The surface this nanobody covers on its target, a BMC domain-containing protein from Bacillaceae, is made of two helical stretches and a short loop. It offers aromatic and small hydrophobic side chains, with lysines on one stretch and glutamates on the other.

Target sequence: MGLSLGMLEVRGMGTTFVCIDKMVKSAFVEVTRVEQIGSGVITIFIQGELASVQYAIAVGEEVVQSYGQFIASRVIARPYNGLEKLTAQEEKVVKHGEN

Starting nanobody, numbered sequentially rather than by an antibody scheme: EVQLVESGGGLVQTGGSLRLSCTASGSVSFRYPSGWYRQVPGTQYELVAGITPGGKTVYEDSVKGRFTISRDNAKNTLYLQMNSLKPEDTGMYYCAGDDVLLDRQSWGQGTQVTVSS

Predicted structure:
Amino acid sequence: MGLSLGMLEVRGMGTTFVCIDKMVKSAFVEVTRVEQIGSGVITIFIQGELASVQYAIAVGEEVVQSYGQFIASRVIARPYNGLEKLTAQEEKVVKHGEN
Amino acid sequence: EVQLVESGGGLVQTGGSLRLSCTASGSVSFRYPSGWYRQVPGTQYELVAGITPGGKTVYEDSVKGRFTISRDNAKNTLYLQMNSLKPEDTGMYYCAGDDVLLDRQSWGQGTQVTVSS
């Protein structure tokens, strides 16, 4: 996997939905996981080409600052291969590989 | 649907410069997340440069230091200054802005950039 990883940590599900919507509409990125950590803290994981991830995170940060509940963000250009298992969470209705 | 019109593409030699412009009309605005994308035919679109509402810019690594995105909100126009052009910069360039009435991204038809050696 040559994709870059982005993480945006915010408080509030409403803020999360707005951030996700703006990020995916602004860049070719995929949301791979949304993790509730506790106390209303939510981490959004995205992946894509590095520039797309960097841009999406920049957009998301500005959206969150407007709503006042930003906690943290990170971009990892070349994530360790094992992180994919920890940051990918597909609550899928579609089965893969019907072998 | 409101229009985005790109211009400024063309044929240029390696090392040359081009300035792309994109004028939006109607409900499309560059006051929201905006950017330039490119595509070599048969491949996926890639972000070349983006600008956030707050003015933060992001560039694809291969163009960083050579390309500059900017906007003029009074003219509803997005720009891409492309310097030190290389053959690998050849592609169709698209601008993208936000349709504030429909709350969705809108793209232009594209302008061709061809860089010869």

At the start, CDR1 and CDR2 meet the helix bearing target Y55 and E62, framework aromatics rest on target F28, and CDR3 reaches target K22 and K25. Target residues are always labelled as such; all others are the binder's. Every structure and outcome here is a computed prediction, untested by experiment.

Round 1 makes the substitution G54R in CDR2, where the glycine's backbone hydrogen-bonds to target E62. The predicted effect on binding is favorable, and G54R is kept. Arginine retains that bond, lies against target E62 and Q65, and hydrogen-bonds to the latter. A long, positive side chain probably suits this acidic, polar end of the helix.

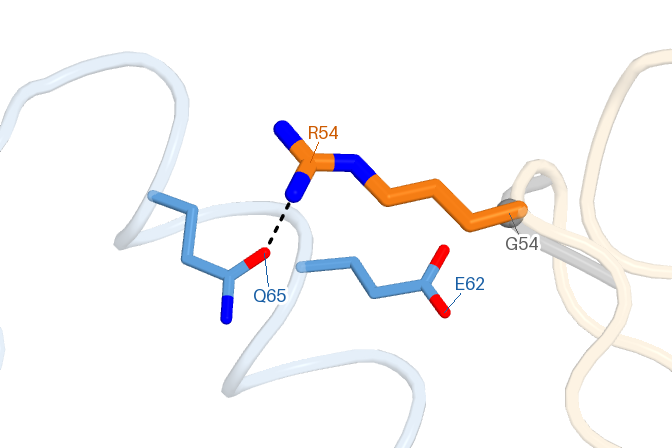
G54R beside target E62 and Q65, with the old side chain in gray, the new one in orange and target residues in blue. Dashes in these pictures mark polar contacts in a single prediction; some don't hold up in repeat predictions, and the text doesn't count them.

Round 2 tries R54K/D103E, changing that arginine and the CDR3 aspartate that forms salt bridges with target K22 and K25. Neither this variant nor the best design so far is predicted to be the better binder, so nothing is adopted. K54 loses target Q65, and E103 keeps only a backbone bond to target K25. The contacts do not explain why these losses are tolerated.

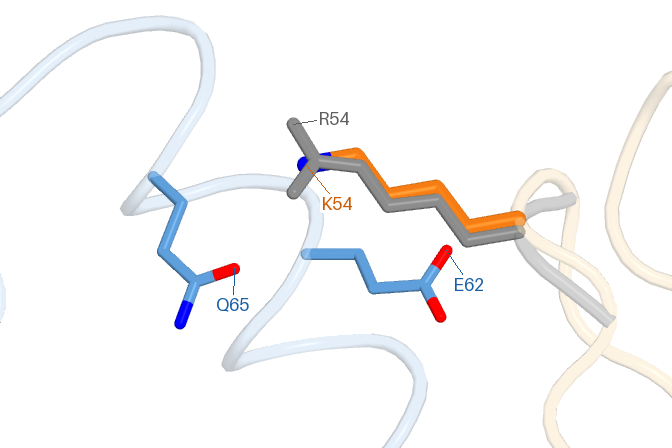
R54K beside target E62 and Q65.

Round 3 tests K56R/D98R. K56 in CDR2 rests on target A58, while D98 in CDR3 has no steady partner. The variant is predicted to bind better than the best design so far, and both substitutions are carried forward. R56 adds a salt bridge to target E61, R98 leans on target K25, and R54 gains a hydrogen bond to target S66, though Y45, V58 and D103 give up contacts. Better charge pairing may help, but neither substitution can be credited alone.

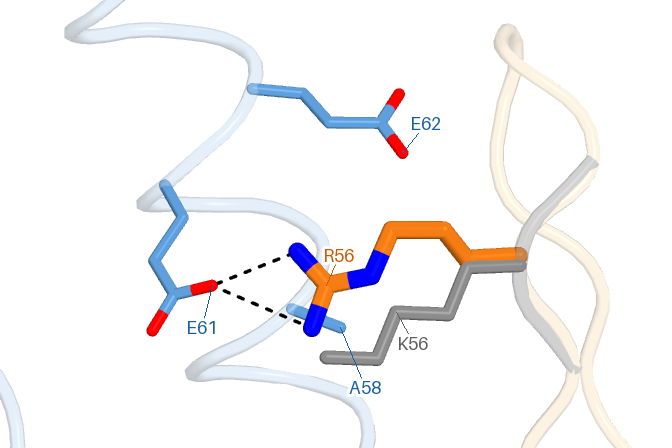
K56R with target A58, E61 and E62.

Round 4 combines S34T/G50E/D103E. S34 in CDR1 makes a backbone hydrogen bond to target Y55, G50 in CDR2 grazes the same tyrosine, and D103 pairs with target K25. In predicted binding, the variant ranks far below the best design so far, and it is dropped. It cannot be placed reliably on the target. Glutamate at 50 may crowd the tyrosine, although the other changes could contribute.

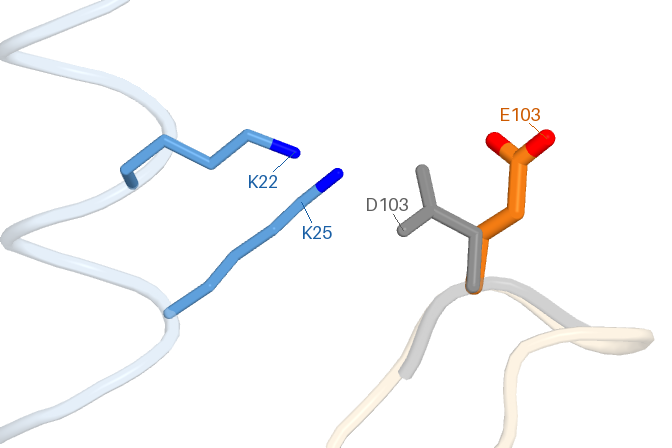
D103E near target K22 and K25, with the variant laid onto the earlier design's pose.

Round 5 brings S34A/R54S/R56K. S34 bonds to target Y55, R54 to target E62, Q65 and S66, and R56 pairs with target E61. The modelled interaction is undermined, and the set is discarded. A34 and K56 preserve their predecessors' contacts, whereas S54 bonds only to target E62. The shorter reach at 54 is a plausible cause, though it is not isolated.

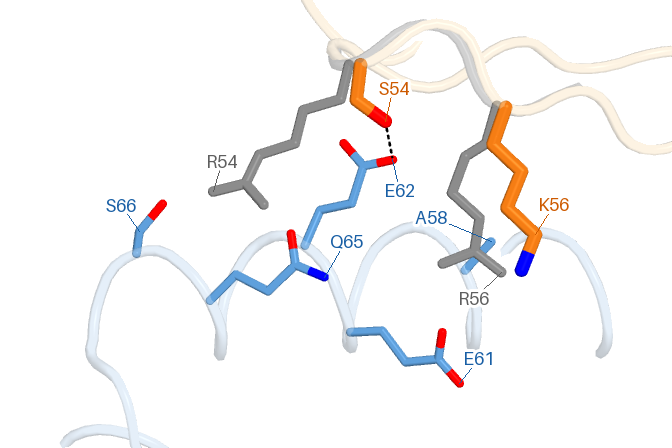
R54S/R56K with target A58, E61, E62, Q65 and S66.

Round 6 makes G50S/P53G, at CDR2 residues that only brush target Y55 and E62, respectively. The predicted verdict on binding is strongly unfavorable, and neither is kept. No dependable pose emerges. Position 50 may lack room even for serine, or replacing rigid proline with glycine may loosen the loop.

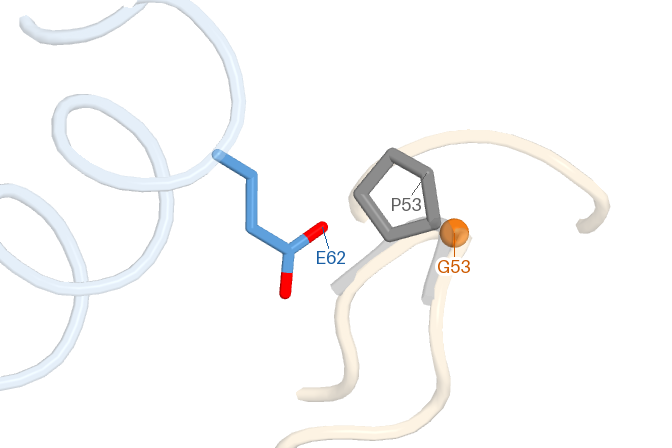
P53G near target E62, with the variant overlaid on the earlier design's pose.

Round 7 tries P33R/G50R. P33 in CDR1 nestles against target S26, Y55 and V59, and G50 lies at the edge of that tyrosine. Of the two designs, the best so far is predicted to bind far better, and it stays. The variant has no trustworthy placement, perhaps because two large, charged side chains cannot fit this snug, largely hydrophobic patch.

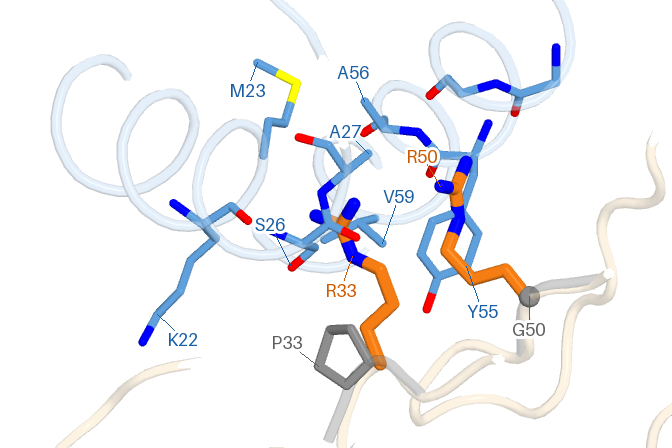
P33R/G50R laid onto the earlier design's pose, among target residues including S26, A51, Y55 and V59.

Round 8 tests G50L/V58G/Y59F in CDR2. G50 skims target Y55, V58 sits against target Q54 and Y55, and Y59 scarcely reaches target A51 and Q54. The variant is expected to bind far worse and is set aside. Its pose is too uncertain to read. Added bulk at 50 is again a suspect, as is the loss of valine's packing surface.

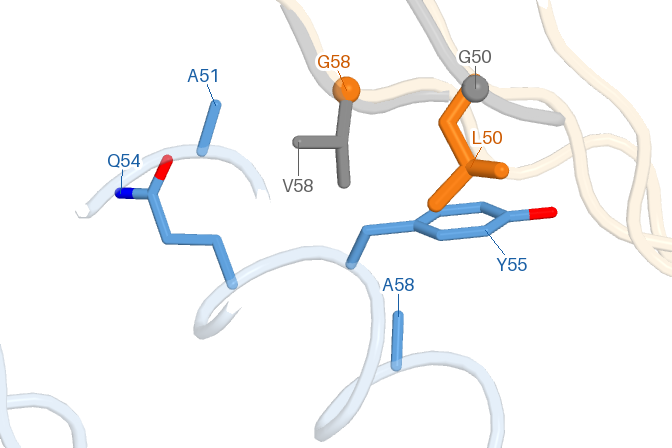
V58G/G50L overlaid on the earlier design's pose, with target A51, Q54, Y55 and A58.

Round 9 applies S34G/R54N to the serine bonded to target Y55 and the arginine spanning target E62, Q65 and S66. The binder is predicted to rank below the best design so far, which is retained. G34 keeps its backbone bond, but N54 engages only target E62. As with serine, a shorter, neutral side chain at 54 may be the cost, though position 34 changes both times.

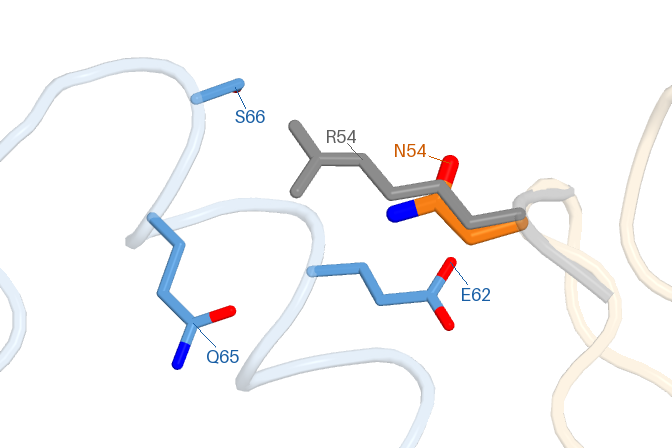
R54N with target E62, Q65 and S66.

Round 10 changes CDR3 with R98T/L101R/Q105R. R98 leans on target K25, L101 has no lasting contact, and Q105 lightly touches target K25 and S26. The predicted interaction is reinforced, and all three are carried forward. T98 and R101 have no steady partners, but R105 hydrogen-bonds to the backbone of target K25 and lies against target F28, while D103 regains its salt bridge to target K22. Arginine's flat, hydrogen-donating tip plausibly suits a backbone carbonyl beside an aromatic ring, though the gain belongs to the trio.

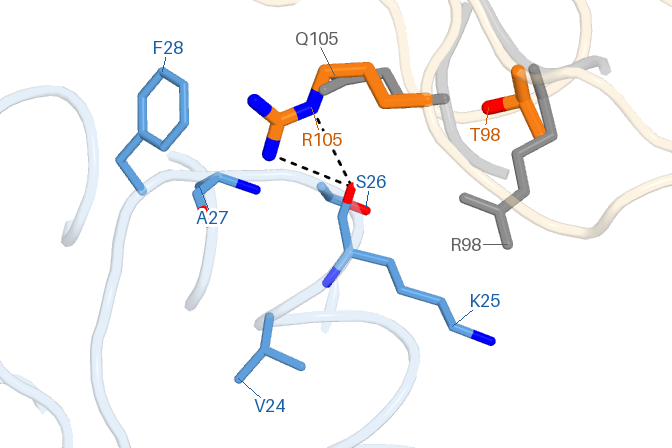
Q105R/R98T with target V24, K25, S26, A27 and F28.

Round 11 makes S34A/I51P, at two residues whose backbones bond to target Y55. The computed verdict on binding is strongly unfavorable, and the pair is dropped. P51 keeps its bond, but A34 hardly meets the tyrosine, and P33 and T52 stop packing against it. New contacts appear with target V59 and A51. Proline may distort CDR2 and shift the fit around the ring, although S34A could share the blame.

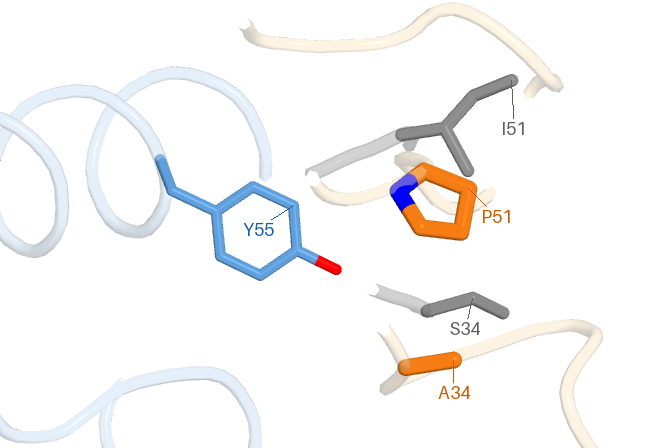
I51P/S34A around target Y55.

Round 12 tries Y59K alone, at a tyrosine on the fringe of target A51 and Q54. Neither design is expected to bind better than the other, so Y59 stays. Lysine is just as peripheral, and R54 loses its bond to target S66. Position 59 apparently contributes little.

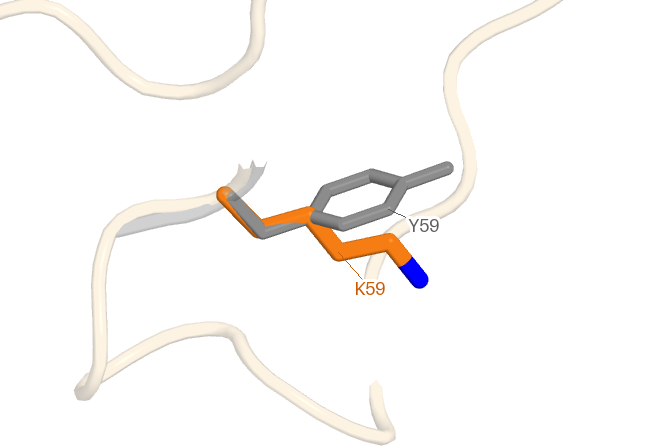
Y59K, with no target residue close enough to be drawn.

Round 13 tests I51L/D103A/R105L. I51 bonds to target Y55, D103 pairs with target K22 and K25, and R105 links target K25 and F28. The variant is predicted to bind worse than the best design so far and is not kept. L51 retains its backbone bond, but A103 loses the salt bridges, and L105 merely rests on target K25 and S26. This lysine-bearing edge seems to prefer polar partners.

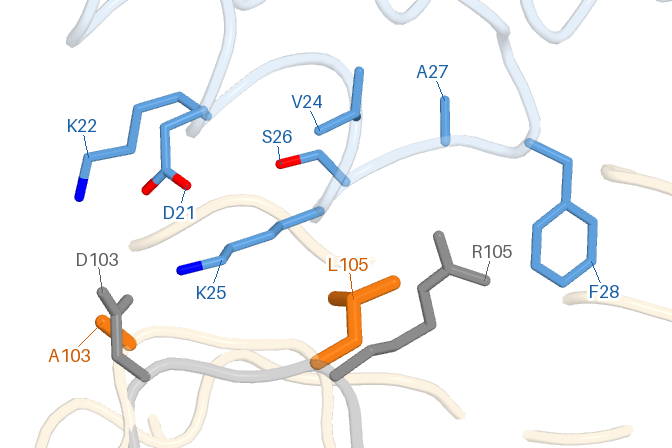
R105L/D103A with target residues including K22, K25, S26 and F28.

Round 14 brings I51Y/V58N. I51 bonds through its backbone to target Y55, and V58 covers target Q54 and Y55. The binder is expected to rank far below the best design so far and is discarded. The backbone bond survives, but N58 loses target Q54, and P33 and T52 slip off target Y55. Either extra bulk at 51 or polarity at 58 could disturb the packing around that ring.

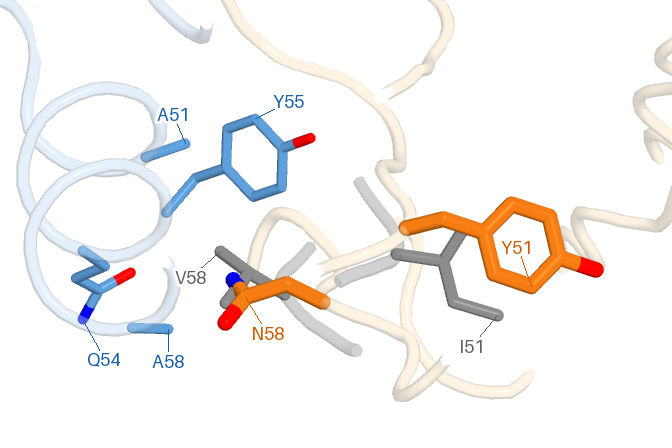
V58N/I51Y with target A51, Q54, Y55 and A58.

Round 15 combines T52I/Y59K. Y59 is peripheral, while T52 in CDR2 fits against target Y55, A58, V59 and E62 and hydrogen-bonds to that glutamate. The modelled interaction is severely undermined, and both are dropped. Isoleucine touches the same residues but has no hydroxyl for the bond. Since Y59K alone is about neutral, T52I is the likely cause.

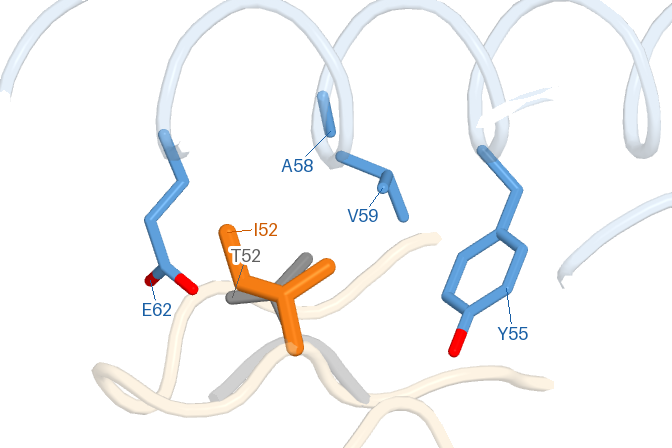
T52I with target Y55, A58, V59 and E62.

Round 16 makes T52L alone, replacing the same threonine bonded to target E62. The predicted effect on binding is strongly unfavorable, so T52 remains. Leucine keeps the packing without the hydrogen bond, and R54 also loses its backbone bond to target E62. Hydrophobic contact apparently cannot replace the hydroxyl.

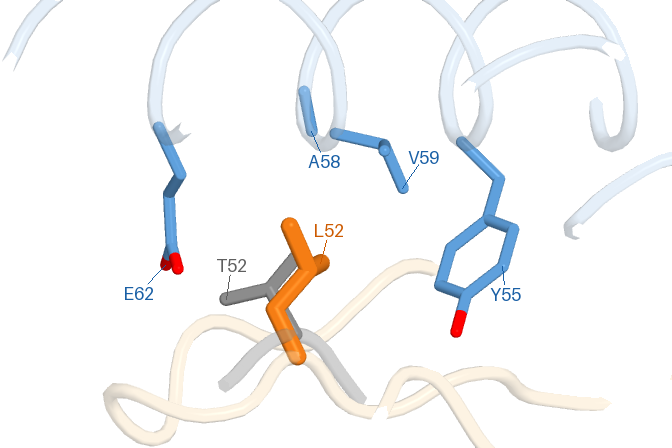
T52L with target Y55, A58, V59 and E62.

Round 17 tries T52K, again where threonine sits against the helix and bonds to target E62. Of the two, the best design so far is predicted to be much the better binder, and it is retained. The variant finds no reliable pose. Lysine could in principle pair with glutamate, but is probably too long for this enclosed site.

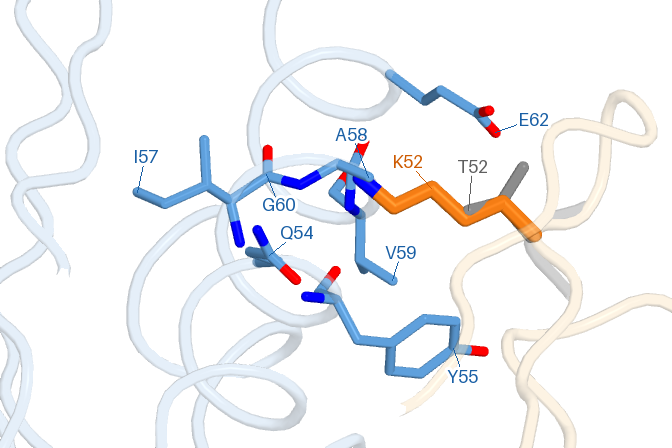
T52K laid onto the earlier design's pose, with target residues including Y55, A58, V59 and E62.

The best design overall comes from round 10. It carries G54R/K56R/D98T/L101R/Q105R, has a confidently modelled interface, and is predicted to bind far better than the start.

Final sequence: EVQLVESGGGLVQTGGSLRLSCTASGSVSFRYPSGWYRQVPGTQYELVAGITPRGRTVYEDSVKGRFTISRDNAKNTLYLQMNSLKPEDTGMYYCAGTDVRLDRRSWGQGTQVTVSS

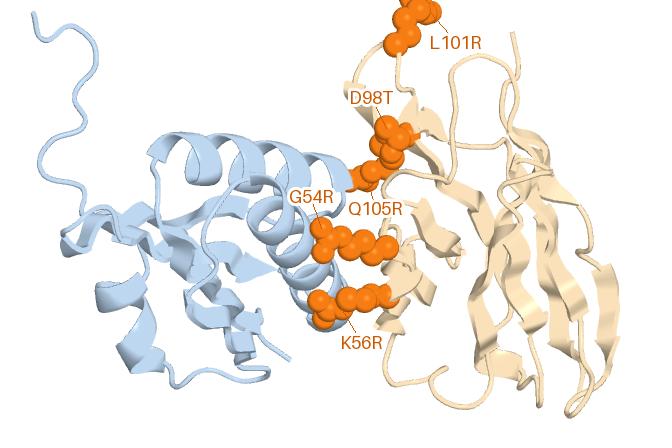
The whole final complex, with the target in pale blue, the binder in pale orange and side chains that differ from the start as orange spheres.

For this target, the predictions favor a close fit around target Y55, supplied by P33, L47, T52 and V58 and the backbones of S34 and I51. Position 52 appears to need threonine's small size and its hydroxyl for target E62. Glycine is safest at 50, since every variant replacing it lacks a reliable pose, although each carries other changes too.

Around that core, they favor long, positive side chains at 54 and 56, facing target E61, E62 and Q65, and an acidic residue at 103, near target K22 and K25. Arginine at 105 joins Y37 and W107 on target F28, while position 59 tolerates lysine without gain. They argue against hydrophobic or long replacements at 52, short side chains at 54, stripping the charges from 103 and 105 together, and combinations that crowd or loosen the fit around target Y55.